Designing a minibinder against a Mucilaginibacter lipocalin-like protein

A tyrosine on one strand of the target lies against both helices of the starting binder. The target is a lipocalin-like domain-containing protein from Mucilaginibacter, and the binder is a 67-residue minibinder.

Target sequence: MKTILKIILLPISLWTACTSNKTTGFTPGTYVNHAESTYSVADDTLKISADYQITRRTTYHRTNGQPKHLTKHFTGVWDENKQVLTLTQTGTVLLFRPAEKTLLLGNSIYRKIN

Starting binder: DDSEEEEQLQDLRDIMREFDDARARLRAVAASGSSSGGSSEAAALIAKMRGLLDDFHMLYKRLNGFD

Predicted complex (target, then binder):
């Protein structure tokens, strides 16, 4: 005859002092662009991870041709002051515009969808 | 992937070939001492060449990771 006393440890969240970490930025996510030219169409997707790895998947076809796909990978270096990500392989600069939910790559506007 | 890139490089080569063909045709039209029919063909060839350059720029930028 044995009574087991159950002791419940309640670390009741008694207003644990707020530990403020840096908020997750706008930059990680998926961005898309659609472009048309006289005899061709291109769709482009940029997936950007929190550690600034970039996967670019392009779908391209000529008007009467088969769609073709290309995937490339890049590493980015983030500049907090300028709010740009520079691709180390090419020197390409991605300019982020959180208020518009877009990024600019040259003259092309990529819309964030996630 | 090298095979995916090669497929799109072939499209670039096709665009360049089509441009060169149109340019050669345009030179032939100009050399024949063109009439009003030749002037219409020259205009069509120029428009085609301009469209092919637009296609080339769009694809070239995507293959090189730029826009």
């Amino acid at each position: 005859m044995k009574t087991i006393l159950k002791i419940i440890l309640l670390p009741i969240s008694l207003w644990t002092a707020c530990t403020s970490n840096k908020t997750t930025g706008f930059t990680p996510g998926t961005y898309v662009n659609h472009a048309e030219s006289t005899y061709s169409v291109a769709d482009d997707t940029l997936k950007i991870s929190a550690d600034y790895q970039i996967t670019r998947r392009t779908t391209y076809h000529r008007t009467n041709g088969q769609p073709k796909h290309l995937t490339k990978h890049f590493t980015g270096v983030w500049d907090e002051n300028k709010q740009v990500l520079t691709l180390t392989q090419t020197g390409t600069v991605l300019l982020f515009r959180p208020a518009e939910k877009t990024l600019l790559l040259g003259n092309s506007i990529y819309r964030k969808i996630n | 992937d090298d095979s995916e890139e090669e497929e799109q490089l072939q499209d670039l080569r096709d665009i360049m070939r089509e441009f060169d063909d149109a340019r050669a045709r345009l030179r032939a039209v100009a050399a024949s001492g063109s009439s009003s029919g030749g002037s219409s063909e020259a205009a069509a060839l120029i428009a085609k060449m301009r469209g092919l350059l637009d296609d080339f720029h769009m694809l070239y930028k995507r293959l090189n990771g730029f826009d």

That tyrosine is the target's Tyr60. Nothing here is measured in a laboratory: structures and outcomes alike are computed. All substitutions are in the binder, and each variant is built on and compared with the current lead, initially the starting binder.

1. What do E7D and D55E do? Result: Predicted affinity is much lower, and the lead is unchanged. In the lead, binder Glu7 rests on target Lys68, while binder Asp55 hydrogen-bonds to target Ser37 and the backbone of Thr38 and Tyr39. The variant cannot be placed reliably. Both charges are preserved, so side-chain length may matter, particularly in the close-fitting network around Asp55.

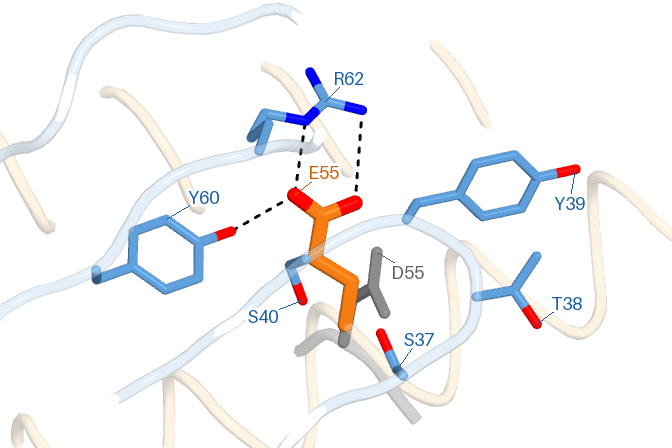
D55E near target Ser37, Thr38 and Tyr39, with the old side chain gray, the new one orange and target residues blue. In every panel, a dashed line is a polar contact in that particular model; the text goes by what most predictions agree on, which may be fewer bonds.

2. How does E4N with L59I fare? Result: Predicted affinity decreases, so neither is kept. Binder Glu4 lies against target His69 and Leu70 and hydrogen-bonds to the Thr71 backbone; binder Leu59 contacts target Tyr60. The new binding mode is uncertain, but asparagine may lack the reach, or isoleucine's branching may fit the ring less well.

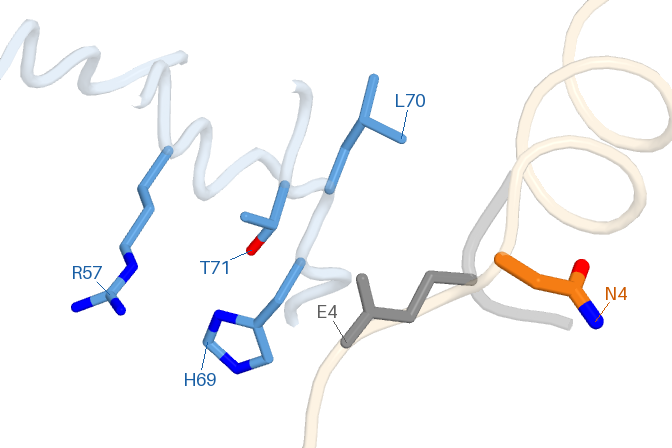
E4N with target His69, Leu70 and Thr71.

3. What follows from E5D and M58Q? Result: The pair is predicted to be strongly deleterious and is dropped. Binder Glu5 only grazes the target, whereas binder Met58 nestles against target Ala35, Glu36, Ser37, Ser40, Val41, Ala42 and Tyr60. No dependable complex emerges. Burying a polar amide in place of methionine is the likelier cost, though it is not tested alone.

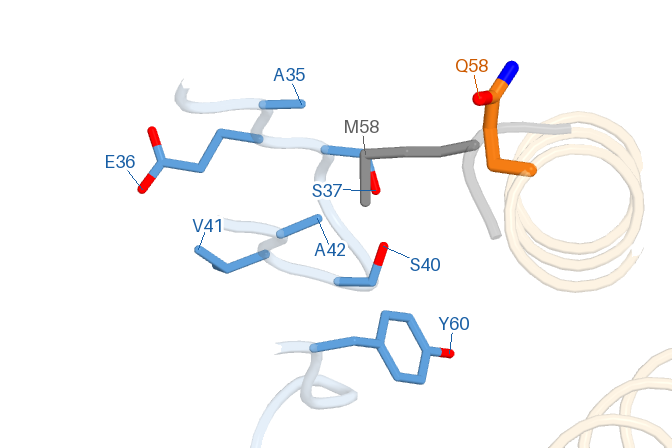
M58Q among target Ala35, Val41, Ala42 and Tyr60.

4. What about E7Q and L52Y? Result: This variant is less likely to bind, by the model, and the lead stays. Binder Glu7 gives up its charge beside target Lys68, and binder Leu52, which leans on target Tyr39, becomes a bulkier aromatic. Weaker attraction or crowding could be responsible; the uncertain structure cannot distinguish them.

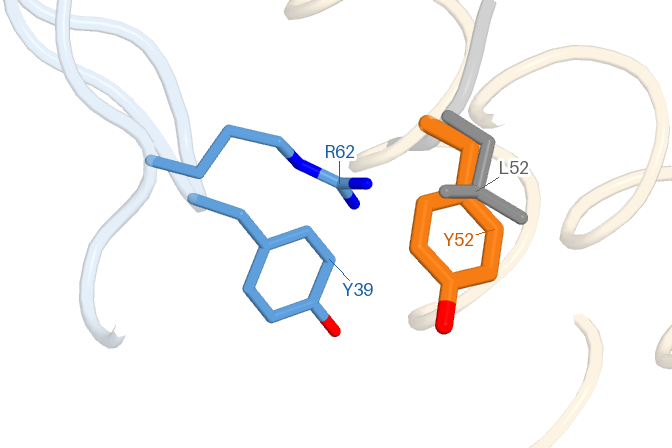
L52Y with target Tyr39 and Arg62.

5. How do D11K and L59A affect the design? Result: Predicted affinity decreases sharply, and both are discarded. Binder Asp11 sits against target Tyr60, Arg62 and Lys68, forming a salt bridge with the lysine. The variant has no trustworthy placement. A positive charge here would probably be repelled, while alanine at binder position 59 would cover less of target Tyr60.

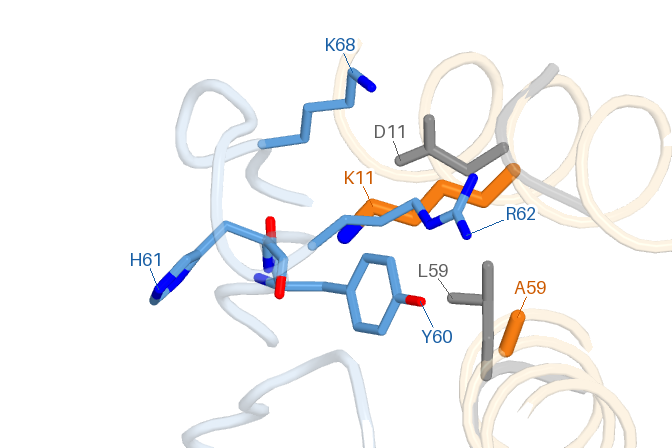
D11K and L59A laid onto the earlier pose, near target Tyr60, Arg62 and Lys68.

6. What happens with D54R and L59N? Result: Predicted affinity is far lower, leaving the lead in place. Binder Asp54 has a backbone hydrogen bond to target Ser37, which arginine could in principle keep. With the new arrangement unresolved, possible causes include arginine's bulk and charge, and the loss of nonpolar contact between binder Leu59 and target Tyr60.

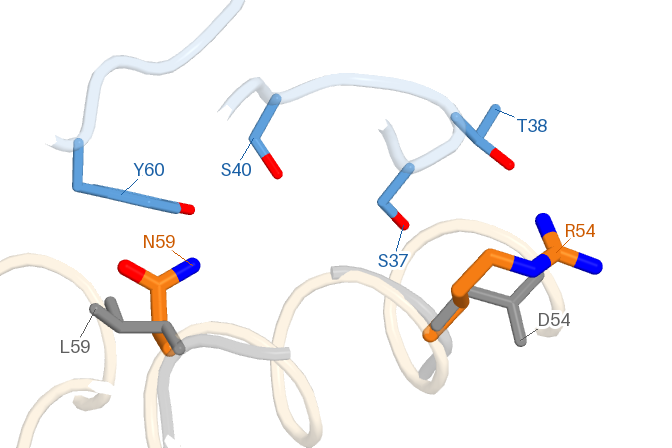
D54R and L59N laid onto the earlier pose, near target Ser37, Thr38 and Tyr60.

7. What do D1S and F66M bring? Result: Predicted affinity increases, and this variant becomes the current lead. Binder residue 1 just brushes target Leu70 and Thr71 both before and after. In the binder's tail, Phe66 rests on target Thr90 and Thr92, but the more flexible Met66 finds no consistent partner. The contacts do not explain the gain.

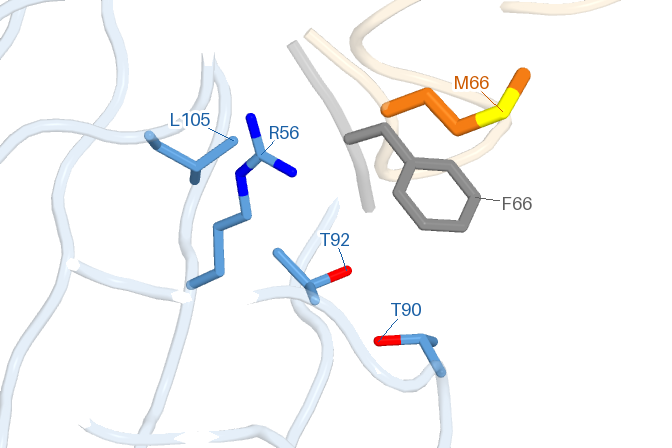
F66M near target Arg56, Thr90, Thr92 and Leu105.

8. How does the design respond to E18Y and L63N? Result: By the model, it is much less likely to bind, so the lead holds. Binder Glu18 forms a salt bridge with target Arg62, which tyrosine cannot reproduce. Binder Leu63 hardly reaches the target, though asparagine might destabilize its helix. The modelled complex is too uncertain to assign the cause.

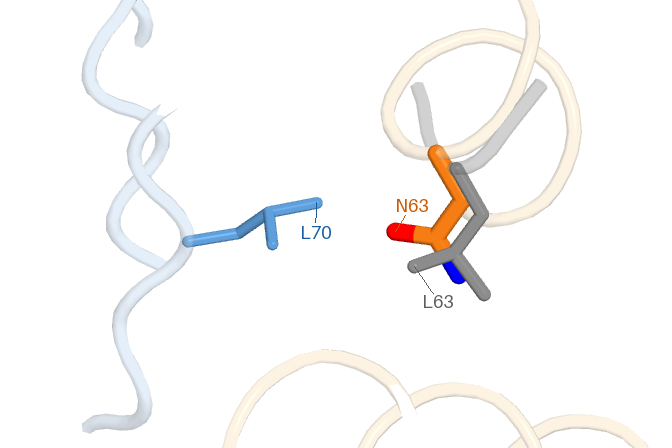
L63N with target Leu70.

9. What is the effect of E18F and G51E? Result: The combination is predicted to be highly deleterious and is set aside. The bridge from binder Glu18 to target Arg62 is again forfeited. Binder Gly51 skims target Ser37, Thr38 and Tyr39, where a glutamate might not have room. Both explanations are tentative, since the variant's position is poorly defined.

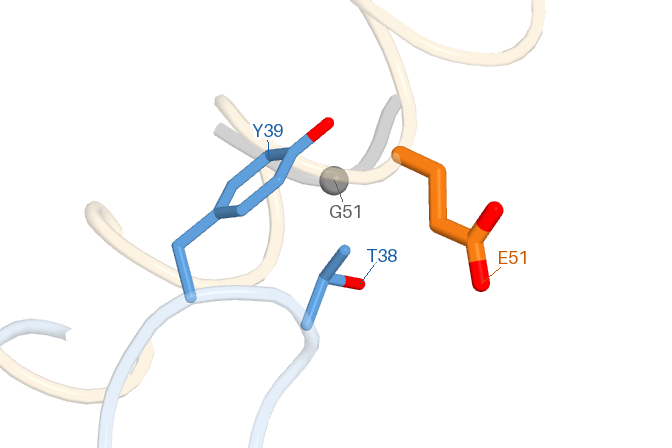
G51E laid onto the earlier pose, beside target Thr38 and Tyr39.

10. What comes of G65D and D67Q? Result: Predicted affinity is much higher, and both enter the current lead. Binder Gly65 offers only a backbone hydrogen bond to target Thr92; Asp65 instead forms a salt bridge with target Arg56 and touches Leu105. Binder residue 67 makes only glancing contact in either form.

Elsewhere, binder Lys61 gains a hydrogen bond to target Ser108, binder Arg62 a salt bridge with target Asp44, and binder Met66 a contact with target Leu87, while binder Asp55 loses its backbone bond to target Ser37. A better-placed acid plausibly anchors the tail, although the two substitutions are not separated.

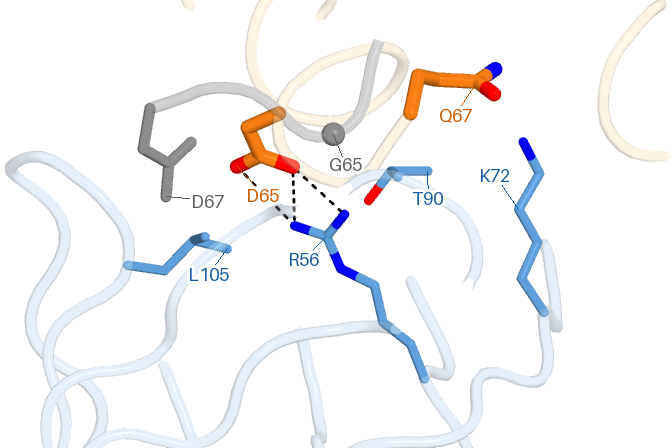
G65D and D67Q, with the old binder laid onto the new pose, near target Arg56, Lys72, Thr90 and Leu105.

11. Where do E18Q and K61F take the design? Result: Predicted affinity decreases greatly, and neither is retained. Neutral Gln18 in the binder scarcely meets target Arg62, and Phe61 loses lysine's hydrogen bond to target Ser108. Binder Asp55 now pairs with target Arg62, but other contacts vanish, including binder Met58 against target Tyr60. Losing the two polar links seems to unsettle the wider interface.

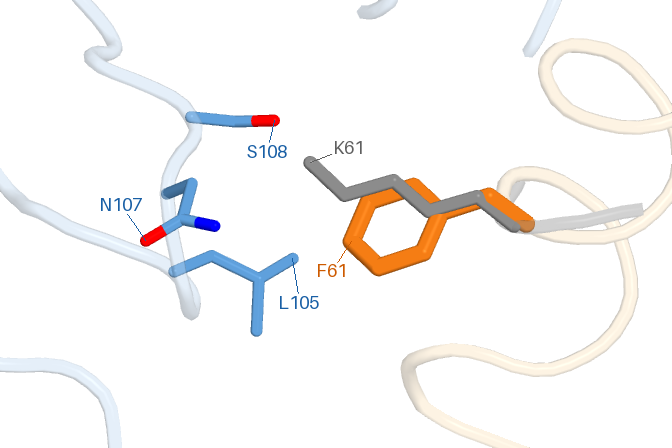
K61F near target Leu105, Asn107 and Ser108.

12. How do K61I and D65V compare with the lead? Result: Predicted affinity is substantially lower, so the lead continues. Binder Ile61 has no lasting target contact. Binder Val65 still touches target Leu105, but trades the Arg56 salt bridge for a backbone bond to Thr92, and binder Met66 loses its backbone bond to target Thr90. Nonpolar side chains appear to be poor replacements for this charged pair.

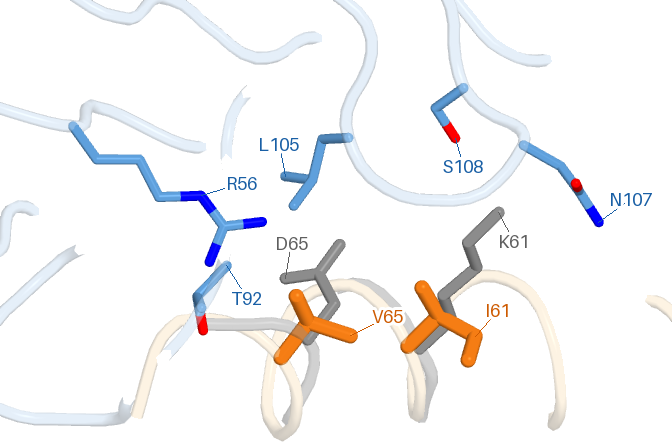
K61I and D65V near target Arg56, Thr92, Leu105 and Ser108.

13. What do E18Q and M58S produce? Result: The variant is far less likely to bind, by the model, and is not adopted. It settles into no clear orientation. Serine is probably too small and polar to fill binder Met58's place beside target Ala42 and Tyr60, and binder Gln18 lacks the charge to pair with target Arg62.

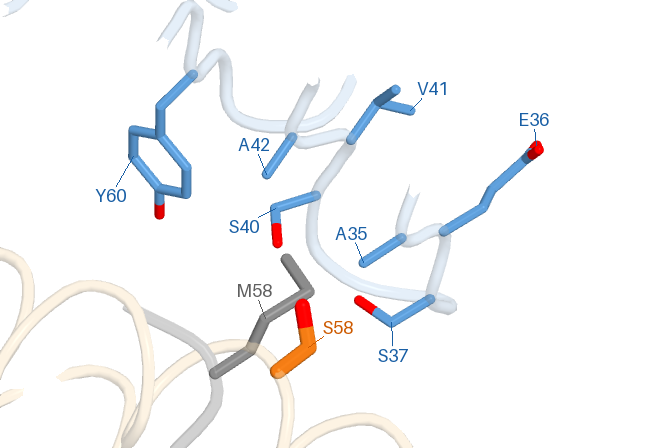
M58S among target Ala35, Val41, Ala42 and Tyr60.

14. What changes with K48R and D54N? Result: They are predicted to be beneficial together and join the current lead. Binder residue 48 remains at the fringe of target Tyr39. Binder Asp54, by now hydrogen-bonded to target Thr38, gives way to an asparagine whose backbone bonds to Ser37, and binder Asp55 regains its own backbone bond to that serine. The helix may sit better here, though neither substitution can be credited alone.

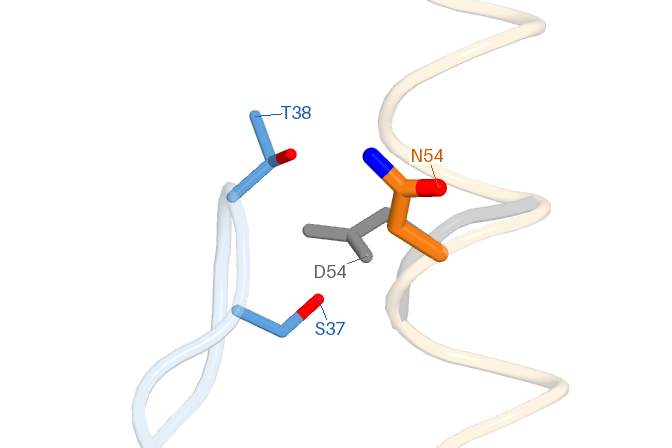
D54N with target Ser37 and Thr38.

15. How do D11S and L59K perform? Result: Predicted affinity decreases steeply, and the lead stands. Serine cannot reproduce binder Asp11's salt bridge to target Lys68, and lysine at binder position 59 brings a charge against target Tyr60, in an already positive region. Either could account for the lack of a credible complex.

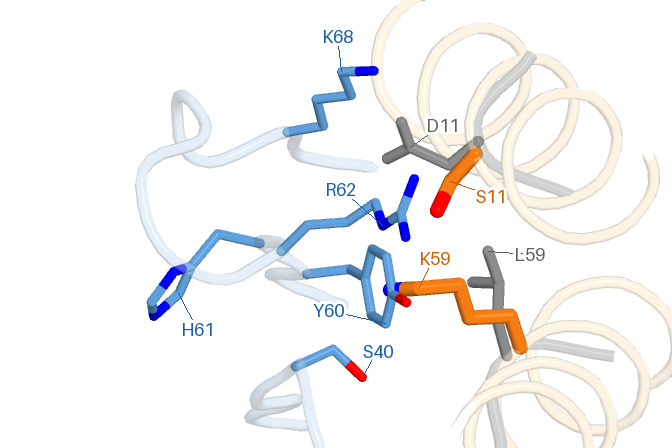
D11S and L59K laid onto the earlier pose, near target Tyr60, Arg62 and Lys68.

16. What is the outcome of D11Q and I15V? Result: Predicted affinity is much lower, and the pair is left behind. Binder position 11 again loses its charge, while valine shortens binder Ile15, which rests on target Arg62. The structure is unreliable, but the shared loss across lysine, serine and glutamine suggests that position 11 needs its acid.

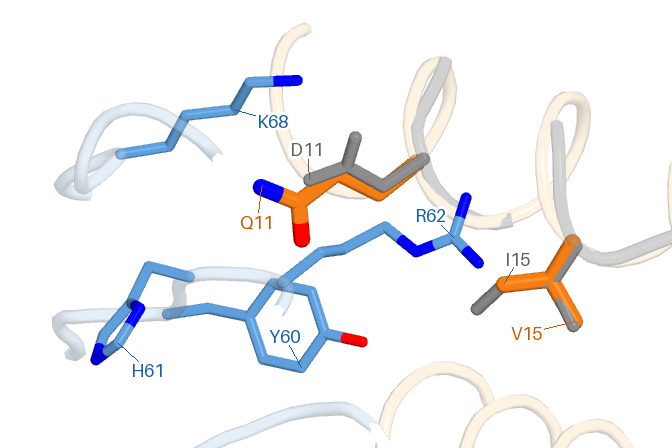
D11Q and I15V laid onto the earlier pose, near target Tyr60, Arg62 and Lys68.

17. What do E7P and E18H do? Result: They are predicted to be severely deleterious and are not carried forward. Binder Glu7 has a backbone hydrogen bond to target Lys68, and proline could distort the helix there. Mostly neutral histidine is also an unlikely stand-in for binder Glu18 opposite target Arg62. The model cannot place this variant with confidence.

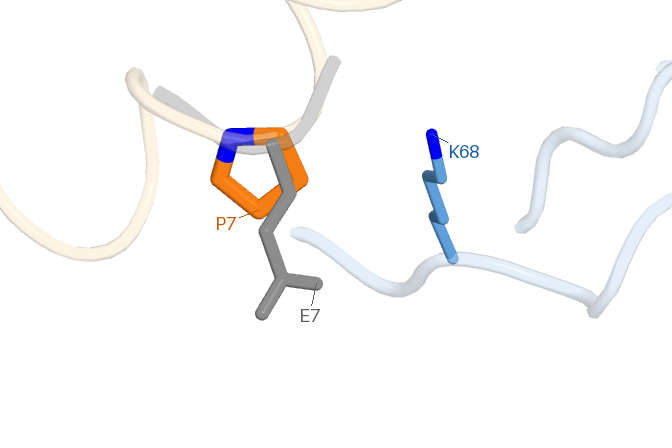
E7P laid onto the earlier pose, beside target Lys68.

18. How does E4L with E5Y fare? Result: Predicted affinity decreases by a wide margin, and the lead is unchanged. Binder Glu4 bonds to the target Thr71 backbone, and binder Glu5 now forms a salt bridge with target Lys72. Both touch target Leu70, yet the more hydrophobic pair yields no convincing complex, suggesting that the polar interactions matter here.

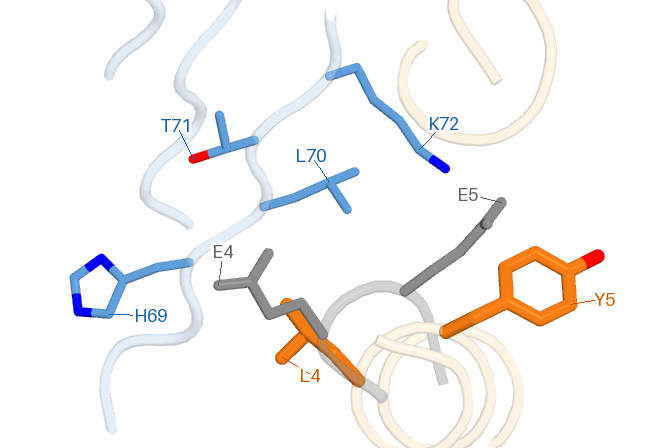
E4L and E5Y along target His69, Leu70, Thr71 and Lys72.

The best design overall is variant 14, which carries D1S, K48R, D54N, G65D, F66M and D67Q. Its interface is confidently modelled, and its predicted affinity is much higher than that of the starting binder. Binder Met66 now lies against target Leu46, Arg56, Phe74, Leu87 and Leu105.

Final binder: SDSEEEEQLQDLRDIMREFDDARARLRAVAASGSSSGGSSEAAALIARMRGLLNDFHMLYKRLNDMQ

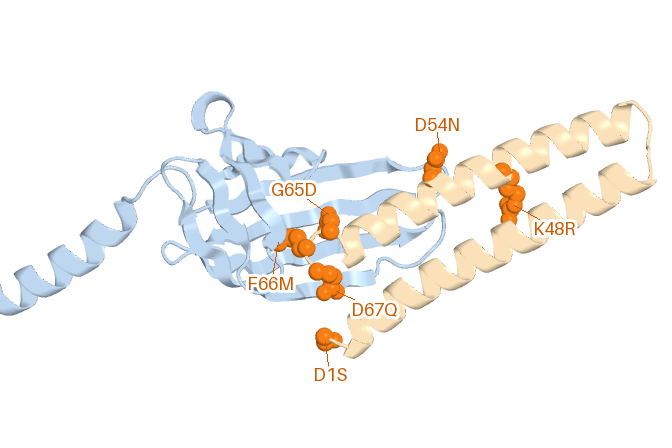
The whole final complex, with the target pale blue, the binder pale orange and side chains that differ from the start as orange spheres.

What does this target want? Because substitutions come in pairs, individual preferences remain inferences. On the binder's first helix, the predictions favor acids: Glu4 at the edge of the target strand, Glu5 facing target Lys72, Asp11 facing Lys68 and Glu18 facing Arg62. On the second helix, they favor nonpolar Met58 and Leu59 against target Tyr60, with short, polar Asn54 and Asp55 at target Ser37 through Tyr39. Toward the tail, they favor binder Lys61 reaching target Ser108, binder Arg62 paired with target Asp44, binder Asp65 paired with target Arg56, and Met66 in the neighboring hydrophobic patch.

The predictions argue against neutralizing or reversing those acids, shrinking or polarizing binder positions 58 and 59, lengthening Asp55, placing proline in the first helix, and making positions 61 and 65 nonpolar.